Researcher: The target is a response regulatory domain-containing protein from Alphaproteobacteria, with this sequence: MSADPSPGAERRILVVEDEYLIAEYITVTLEDLGYVVVGPAPTVPAAIATIASERMDAVLLDANLAGTSSAPIAAELADRGIPFVVVTGYGTLDLATDALQSAPRINKPFTPADIAAILAKLLTP

The starting minibinder is: QSSNFDFEKGIRLAFSPKYIKKAQEILLKLLAGEKVEPESEEEELIIDFAQYLVEKIRERKRKKQQ

Computed backbone of the complex, before any changes:
Amino acid sequence: MSADPSPGAERRILVVEDEYLIAEYITVTLEDLGYVVVGPAPTVPAAIATIASERMDAVLLDANLAGTSSAPIAAELADRGIPFVVVTGYGTLDLATDALQSAPRINKPFTPADIAAILAKLLTP
Amino acid sequence: QSSNFDFEKGIRLAFSPKYIKKAQEILLKLLAGEKVEPESEEEELIIDFAQYLVEKIRERKRKKQQ
């Protein structure tokens, strides 16, 4: 691109989401916005493995993965200094740890504009 | 705004606990080339959203085949 591709133009975003349809929607939306998608990772172990083996600039982290808290993932991201947005369920807020409570949040259902805005805020110093 | 409203309603339905599993089933059937007939107005909106995703998924795969 002729414009200086700010870090966001090639930014790598991990998607942690257990529902395939939602993961695909997020993936499509992120790629349309110019991000590179890492994952999606549908479980806590898969997310931890991906965080350990792949480079990423930010994470969209579902608070609950098929009934399992994503708190261990949030803790790992915090330890590594990787910023993340907590994605909460439809009409429900399920935040169990300090790492989840302190992170920016976006509620399902969300629009492409919601994703764009929260990531722009997250990735801007 | 009114067509944006119908699309947004489809997303809300598809993401909801009541419909998420049905919506995922619909998406997978459409990706496999099966036809899906709505049984309700809610399903019609969900199918519209799923068709959108099918088009985007296929477009993404074509671009990655460079």

Modeller: All the structures and binding effects we discuss are computed predictions, not experimental findings.

Researcher: Is the Ile20Leu/Gln24Thr design predicted to gain or lose affinity relative to the starting binder?

Modeller: It is predicted to gain affinity, and becomes the parent. Both substitutions sit in the binder's second helix. Leu20 touches target Glu19, Leu21 and Ile22, as isoleucine does. Gln24 hydrogen-bonds to target Glu19 and the backbone of Tyr20 and Leu21, whereas the shorter Thr24 simply rests against Tyr20. Those bonds appear dispensable, though neither substitution can take the credit alone.

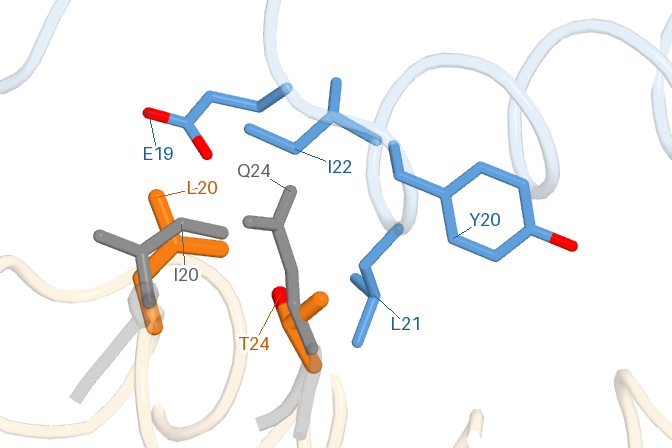
Ile20Leu/Gln24Thr beside target Glu19, Tyr20, Leu21 and Ile22, with old side chains gray, new ones orange and target residues blue. Only one of the repeated predictions is pictured each time, with dashes for its possible hydrogen bonds; a bond that most other predictions lack is treated as absent in the text.

Researcher: Does predicted binding rise after Glu8Met/Thr24Tyr?

Modeller: No, it falls sharply in the model, so the parent stays. In the first helix, Met8 lies against target Thr111, which glutamate only grazes. Tyr24 meets target Tyr20 as threonine does, but binder Leu28 loses its hold on that ring. The bulky tyrosine may crowd its neighbour out, although the methionine could also contribute.

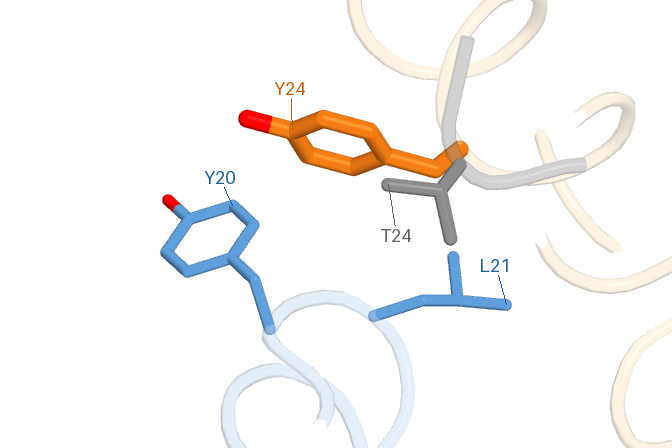
Thr24Tyr with target Tyr20 and Leu21.

Researcher: What is the expected outcome of Phe15Tyr/Leu27Trp?

Modeller: Binding is likely to be severely impaired relative to the parent. Phe15, in the first helix, nestles among target Leu21, Ile22, Tyr25, Lys108, Pro109 and Phe110. Tyrosine keeps these partners except Leu21. On the second helix, Trp27 retains target Tyr20 and Leu21 and adds Glu24. Elsewhere, binder Arg12 and Ser16 part from target Tyr90, and Thr24 from Tyr20. A hydroxyl in a largely nonpolar pocket, the larger tryptophan, or both may upset the fit.

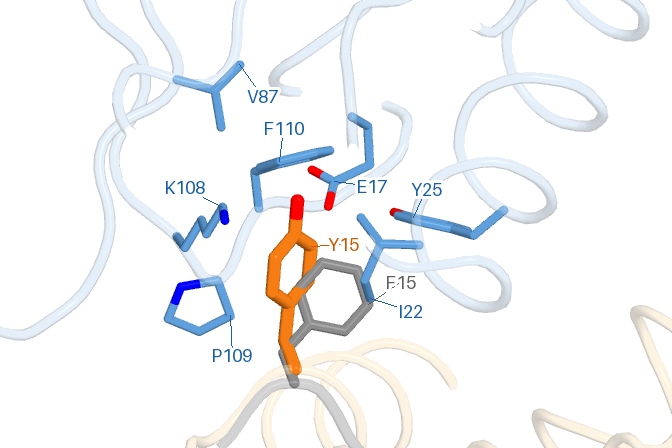
Phe15Tyr amid target Glu17, Ile22, Tyr25, Val87, Lys108, Pro109 and Phe110.

Researcher: Does Ser16Val/Thr24Met/Leu31Val/Tyr52Ile make the modelled binder stickier?

Modeller: No, it is predicted to be far less sticky. In the parent, the loop residue Ser16 touches target Tyr90, Thr24 and Leu31 on the second helix touch Tyr20, and Tyr52 on the third skims Val28 and Asp32. The new design has no reliable placement on the target, so its contacts cannot tell us which substitution is responsible.

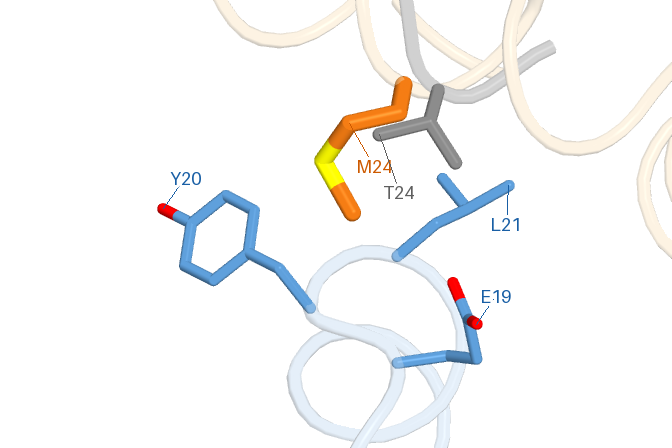
Thr24Met near target Glu19, Tyr20 and Leu21.

Researcher: Should I prioritize Phe49Asp when choosing binders to make?

Modeller: No, predicted binding falls, so the parent stands. Phe49, in the third helix, covers target Leu21 and Tyr25. Aspartate hydrogen-bonds to Tyr25 but leaves Leu21, and binder Phe15 also loses Leu21 as the interface shifts. Binder Phe7 and Ala14 move against Tyr25 without making up the difference. The new bond probably cannot repay the cost of placing a charge on this hydrophobic patch.

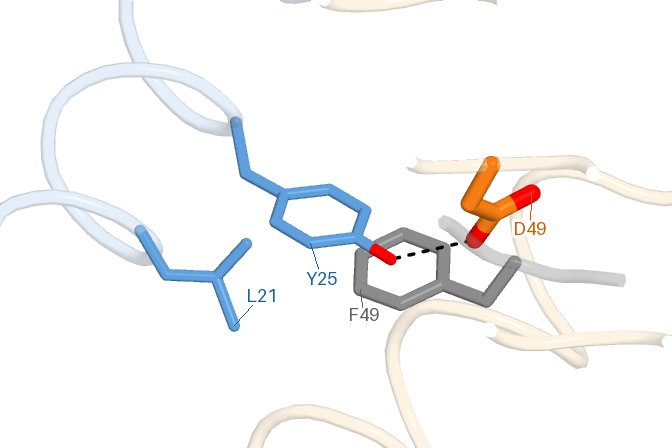
Phe49Asp next to target Leu21 and Tyr25.

Researcher: Is predicted binding diminished in the Leu20Pro design?

Modeller: Yes, it is greatly diminished in the model. Binder Leu20 spans target Glu19, Leu21 and Ile22, while proline only brushes Glu19. Binder Ser16 also slips off target Tyr90. Proline has little reach and lacks a backbone amide hydrogen, so it may both leave a gap and disturb the second helix.

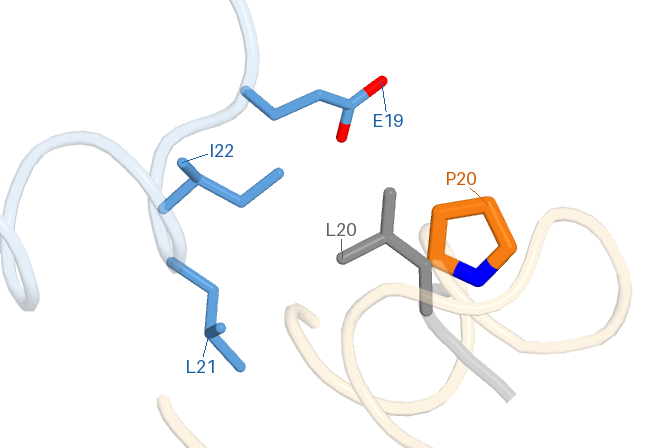
Leu20Pro alongside target Glu19, Leu21 and Ile22.

Researcher: Would Ile11Leu be expected to gain or lose affinity?

Modeller: It gains predicted affinity and becomes the new parent. Ile11, in the first helix, leans on target Tyr25. Leucine keeps that contact and reaches Thr111, while binder Phe7 picks up target Pro112, although Ser16 lets go of Tyr90. The two side chains are the same size, so shape is the likely explanation: leucine branches farther from the backbone and is also more comfortable in a helix.

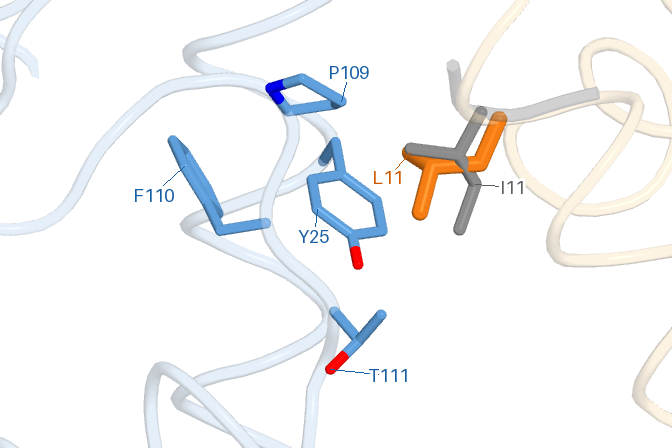
Ile11Leu with target Tyr25, Pro109, Phe110 and Thr111.

Researcher: Does binding rise in the model after Leu11Val/Ala23Leu?

Modeller: No, predicted binding drops steeply, and we keep the parent. There, Leu11 bridges target Tyr25 and Thr111, and Ala23 in the second helix is just within reach of Leu21. The altered binder settles into no trustworthy arrangement with the target. Valine could be too short, or leucine too large at position 23, but there are no dependable contacts to decide it.

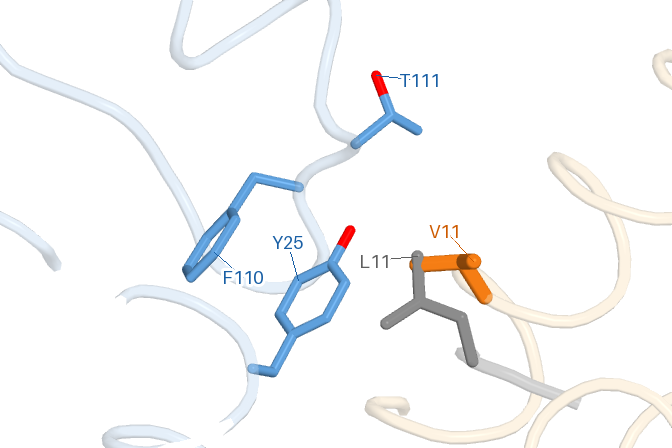
Leu11Val near target Tyr25, Phe110 and Thr111.

Researcher: How is Ser3Pro/Arg12Ala/Val54Ala/Lys61Arg expected to compare with the parent?

Modeller: Binding is likely improved, and all four substitutions carry forward in the new parent. Ala12 in the first helix still touches target Pro109, so the long, charged arginine seems unnecessary. Position 3, in a loop, and position 54, in the third helix, have no lasting target contact before or after. Farther along that helix, Arg61 just reaches target Tyr20, unlike lysine, while binder Leu31 loses that ring. These contacts do not explain the gain or single out a substitution.

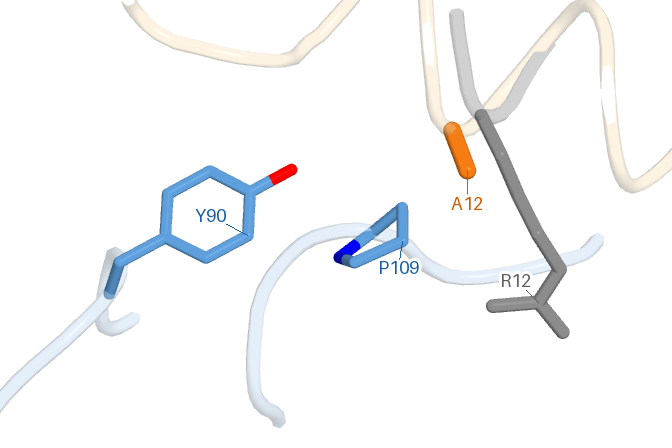
Arg12Ala beside target Tyr90 and Pro109.

Researcher: Is Ala14Lys predicted to make the binder stickier?

Modeller: No, it is much less sticky in the model. Ala14, in the first helix, has no regular partner on the target. Lysine lies along target Tyr25 and hydrogen-bonds to it, and binder Phe49 gains Leu21. However, binder Glu8, Ala12 and Phe15 lose target Thr111, Pro109 and Leu21, respectively. The long side chain seems to lever the first helix out of position.

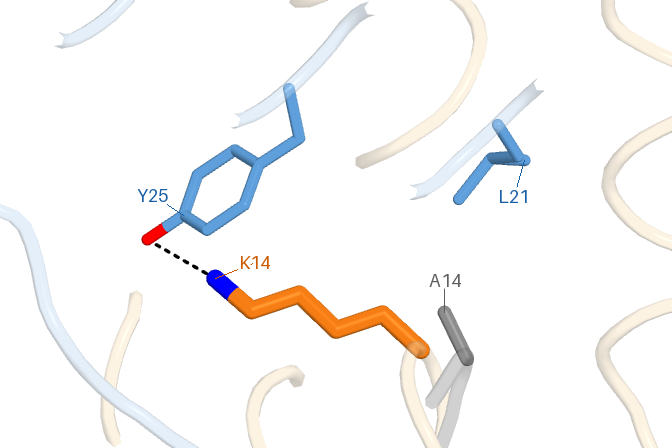
Ala14Lys with target Leu21 and Tyr25.

Researcher: Does Leu11Arg/Pro17Leu/Leu20Ala/Ala23Gln deserve priority?

Modeller: No, its predicted binding is far weaker. Arg11 keeps leucine's partners and hydrogen-bonds to target Tyr25 and the Phe110 backbone, while Gln23 bonds to Glu19 and presses closer to Leu21. But Leu17 in the loop has less contact with target Tyr90 than proline has, and Ala20 gives up Leu21 and Ile22. Binder Phe7, Glu8 and Phe15 also shed contacts. Taken together, the added hydrogen bonds appear to be a poor trade for the lost packing.

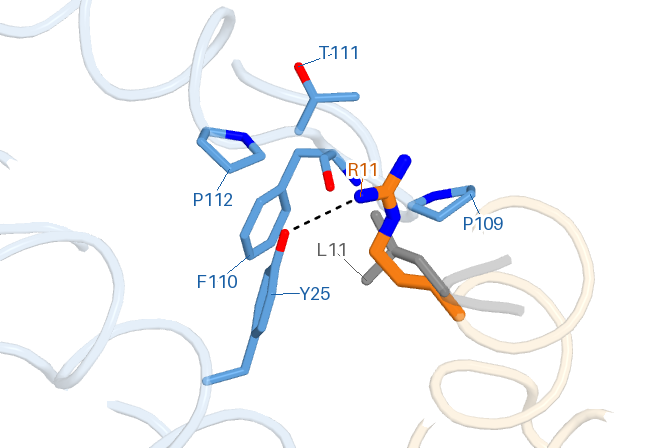
Leu11Arg among target Tyr25, Pro109, Phe110, Thr111 and Pro112.

Researcher: Does Leu53Phe diminish modelled binding?

Modeller: Yes, predicted binding is heavily diminished. From the third helix, Leu53 fits against target Leu21, Tyr25 and Val28. Phenylalanine keeps the latter two but exchanges Leu21 for Glu24. Binder Leu27 also loses target Leu21, and Arg60 loses Thr27. The rigid ring is probably too bulky to let the binder sit snugly on the target helix.

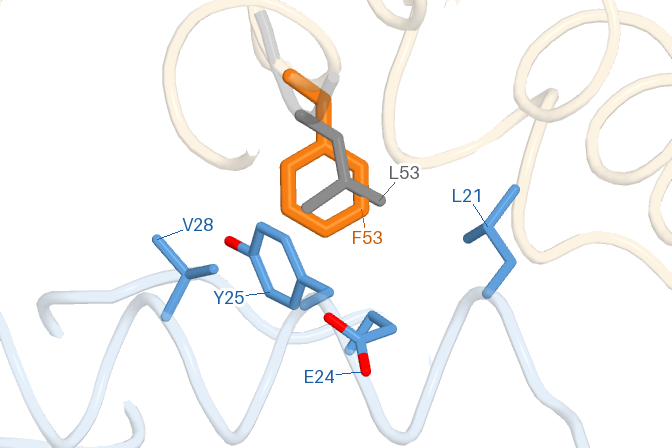
Leu53Phe against target Leu21, Glu24, Tyr25 and Val28.

Researcher: Does Phe15Ile/Leu27Phe/Lys56Tyr/Arg60Asn gain or lose predicted affinity?

Modeller: It loses affinity in the model, so the parent is unchanged. Ile15 retains target Ile22, Lys108 and Pro109 but misses Leu21, Tyr25 and Phe110. Phe27 adds target Glu24 to leucine's partners. On the third helix, Tyr56 touches target Val28 and Asp32 without lysine's salt bridge, and Asn60 replaces arginine's salt bridge to Glu31 with a hydrogen bond. An underfilled pocket and the missing charge pairs are both plausible causes.

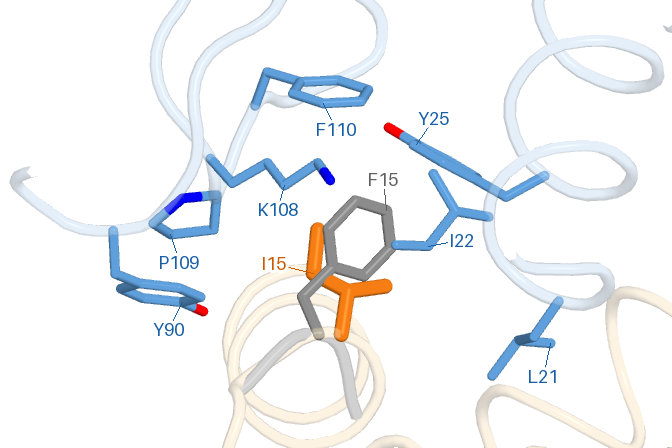
Phe15Ile amid target Leu21, Ile22, Tyr25, Tyr90, Lys108, Pro109 and Phe110.

Researcher: Is binding expected to rise after Leu11Phe?

Modeller: No, it is predicted to fall a long way. Like leucine, Phe11 touches target Tyr25, but it meets Pro109 and Phe110 in place of Thr111. Binder Phe7, Glu8 and Ala12 all lose their contacts along the target loop and adjoining Pro112, while Phe49 gains Leu21 and Arg60 gains Val28. The ring may prop the first helix away, suggesting that fit matters more here than hydrophobic bulk.

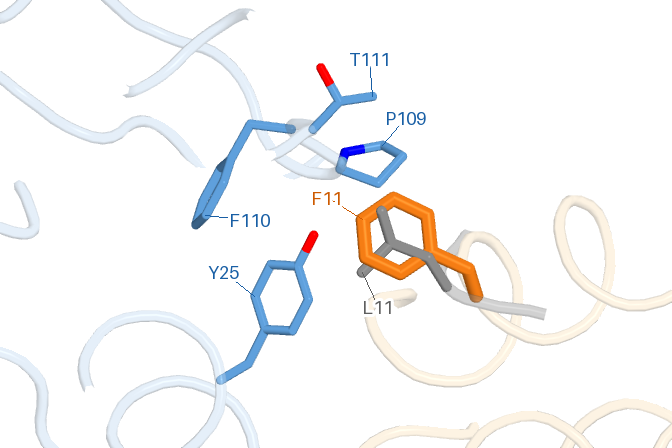
Leu11Phe with target Tyr25, Pro109, Phe110 and Thr111.

Researcher: What do the predictions say about Lys56Thr?

Modeller: Binding is likely impaired relative to the parent. Binder Lys56 lies across target Val28 and forms a salt bridge with Asp32. Threonine keeps only Val28. Binder Arg60 shifts from target Thr27 to Val28, and Lys64 pairs with Glu31, apparently without compensating. This points to the value of a long, positive side chain near Asp32.

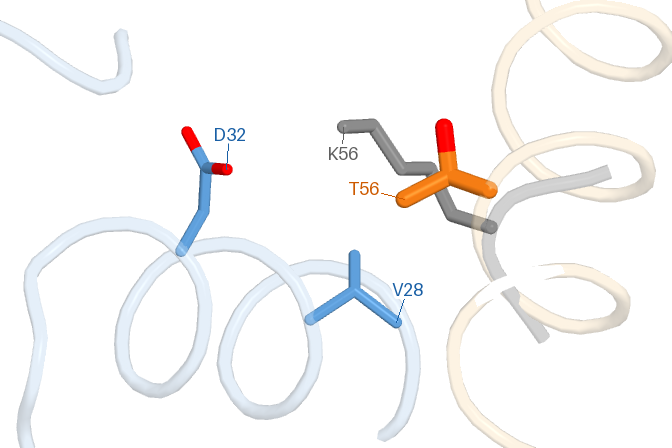
Lys56Thr next to target Val28 and Asp32.

Researcher: Would Glu8Asp/Ala12Glu/Leu20Ala/Phe49Trp be stickier in the model?

Modeller: No, it is predicted to be less sticky. Asp8 and Glu12 hold target Thr111 and Pro109 more loosely than the residues they replace, and Ala20 loses leucine's contacts altogether. Trp49 adds target Leu21 to Tyr25, but binder Phe15 loses Leu21. The thinner packing may outweigh anything tryptophan offers, though their effects cannot be separated.

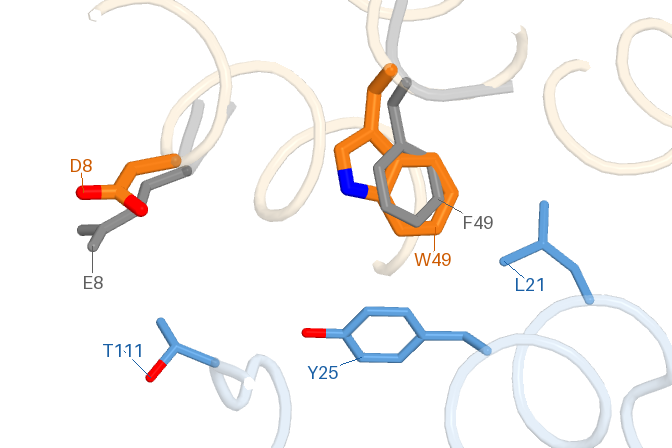
Phe49Trp and Glu8Asp with target Leu21, Tyr25 and Thr111.

Researcher: Which design comes out best overall?

Modeller: The current parent, carrying Ser3Pro/Ile11Leu/Arg12Ala/Ile20Leu/Gln24Thr/Val54Ala/Lys61Arg. It is predicted to bind far better than the start, with a confidently modelled interface. Its sequence is: QSPNFDFEKGLALAFSPKYLKKATEILLKLLAGEKVEPESEEEELIIDFAQYLAEKIRERRRKKQQ

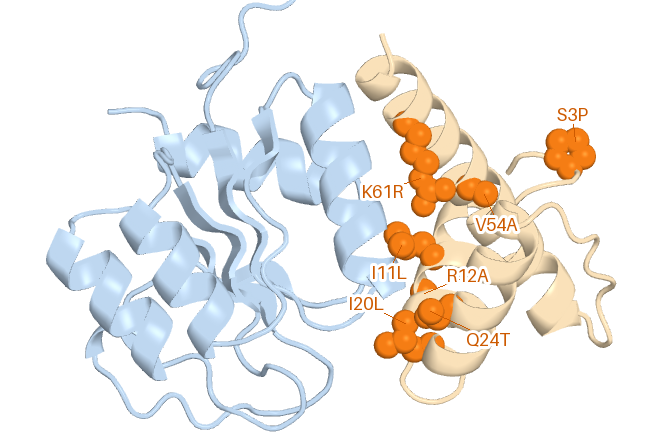
The whole final complex, with the target pale blue, the binder pale orange and side chains that differ from the start as orange spheres.

Researcher: So what does this target want from a binder?

Modeller: The predictions favor a closely fitted hydrophobic core with positive charges at its edge. Binder Phe15 fills the pocket between the target's Leu21, Ile22 and Tyr25 and its Lys108 to Phe110 loop. Leucine suits position 11, bridging target Tyr25 and Thr111, and position 53, against Leu21, Tyr25 and Val28. Binder Leu20 and Phe49 extend this core, while Thr24, Leu27 and Leu28 gather around target Tyr20, and Pro17 meets Tyr90. Binder Lys56 and Arg60 pair with target Asp32 and Glu31.

Single substitutions argue against phenylalanine at binder positions 11 and 53, lysine in place of the small Ala14, proline at 20, aspartate at 49 and threonine at 56. The preferences at 15, 24, 27 and 60 are less certain, because those positions change only alongside others. Overall, the predictions favor preserving the nonpolar fit over adding hydrogen bonds or bulk that displace neighbouring contacts.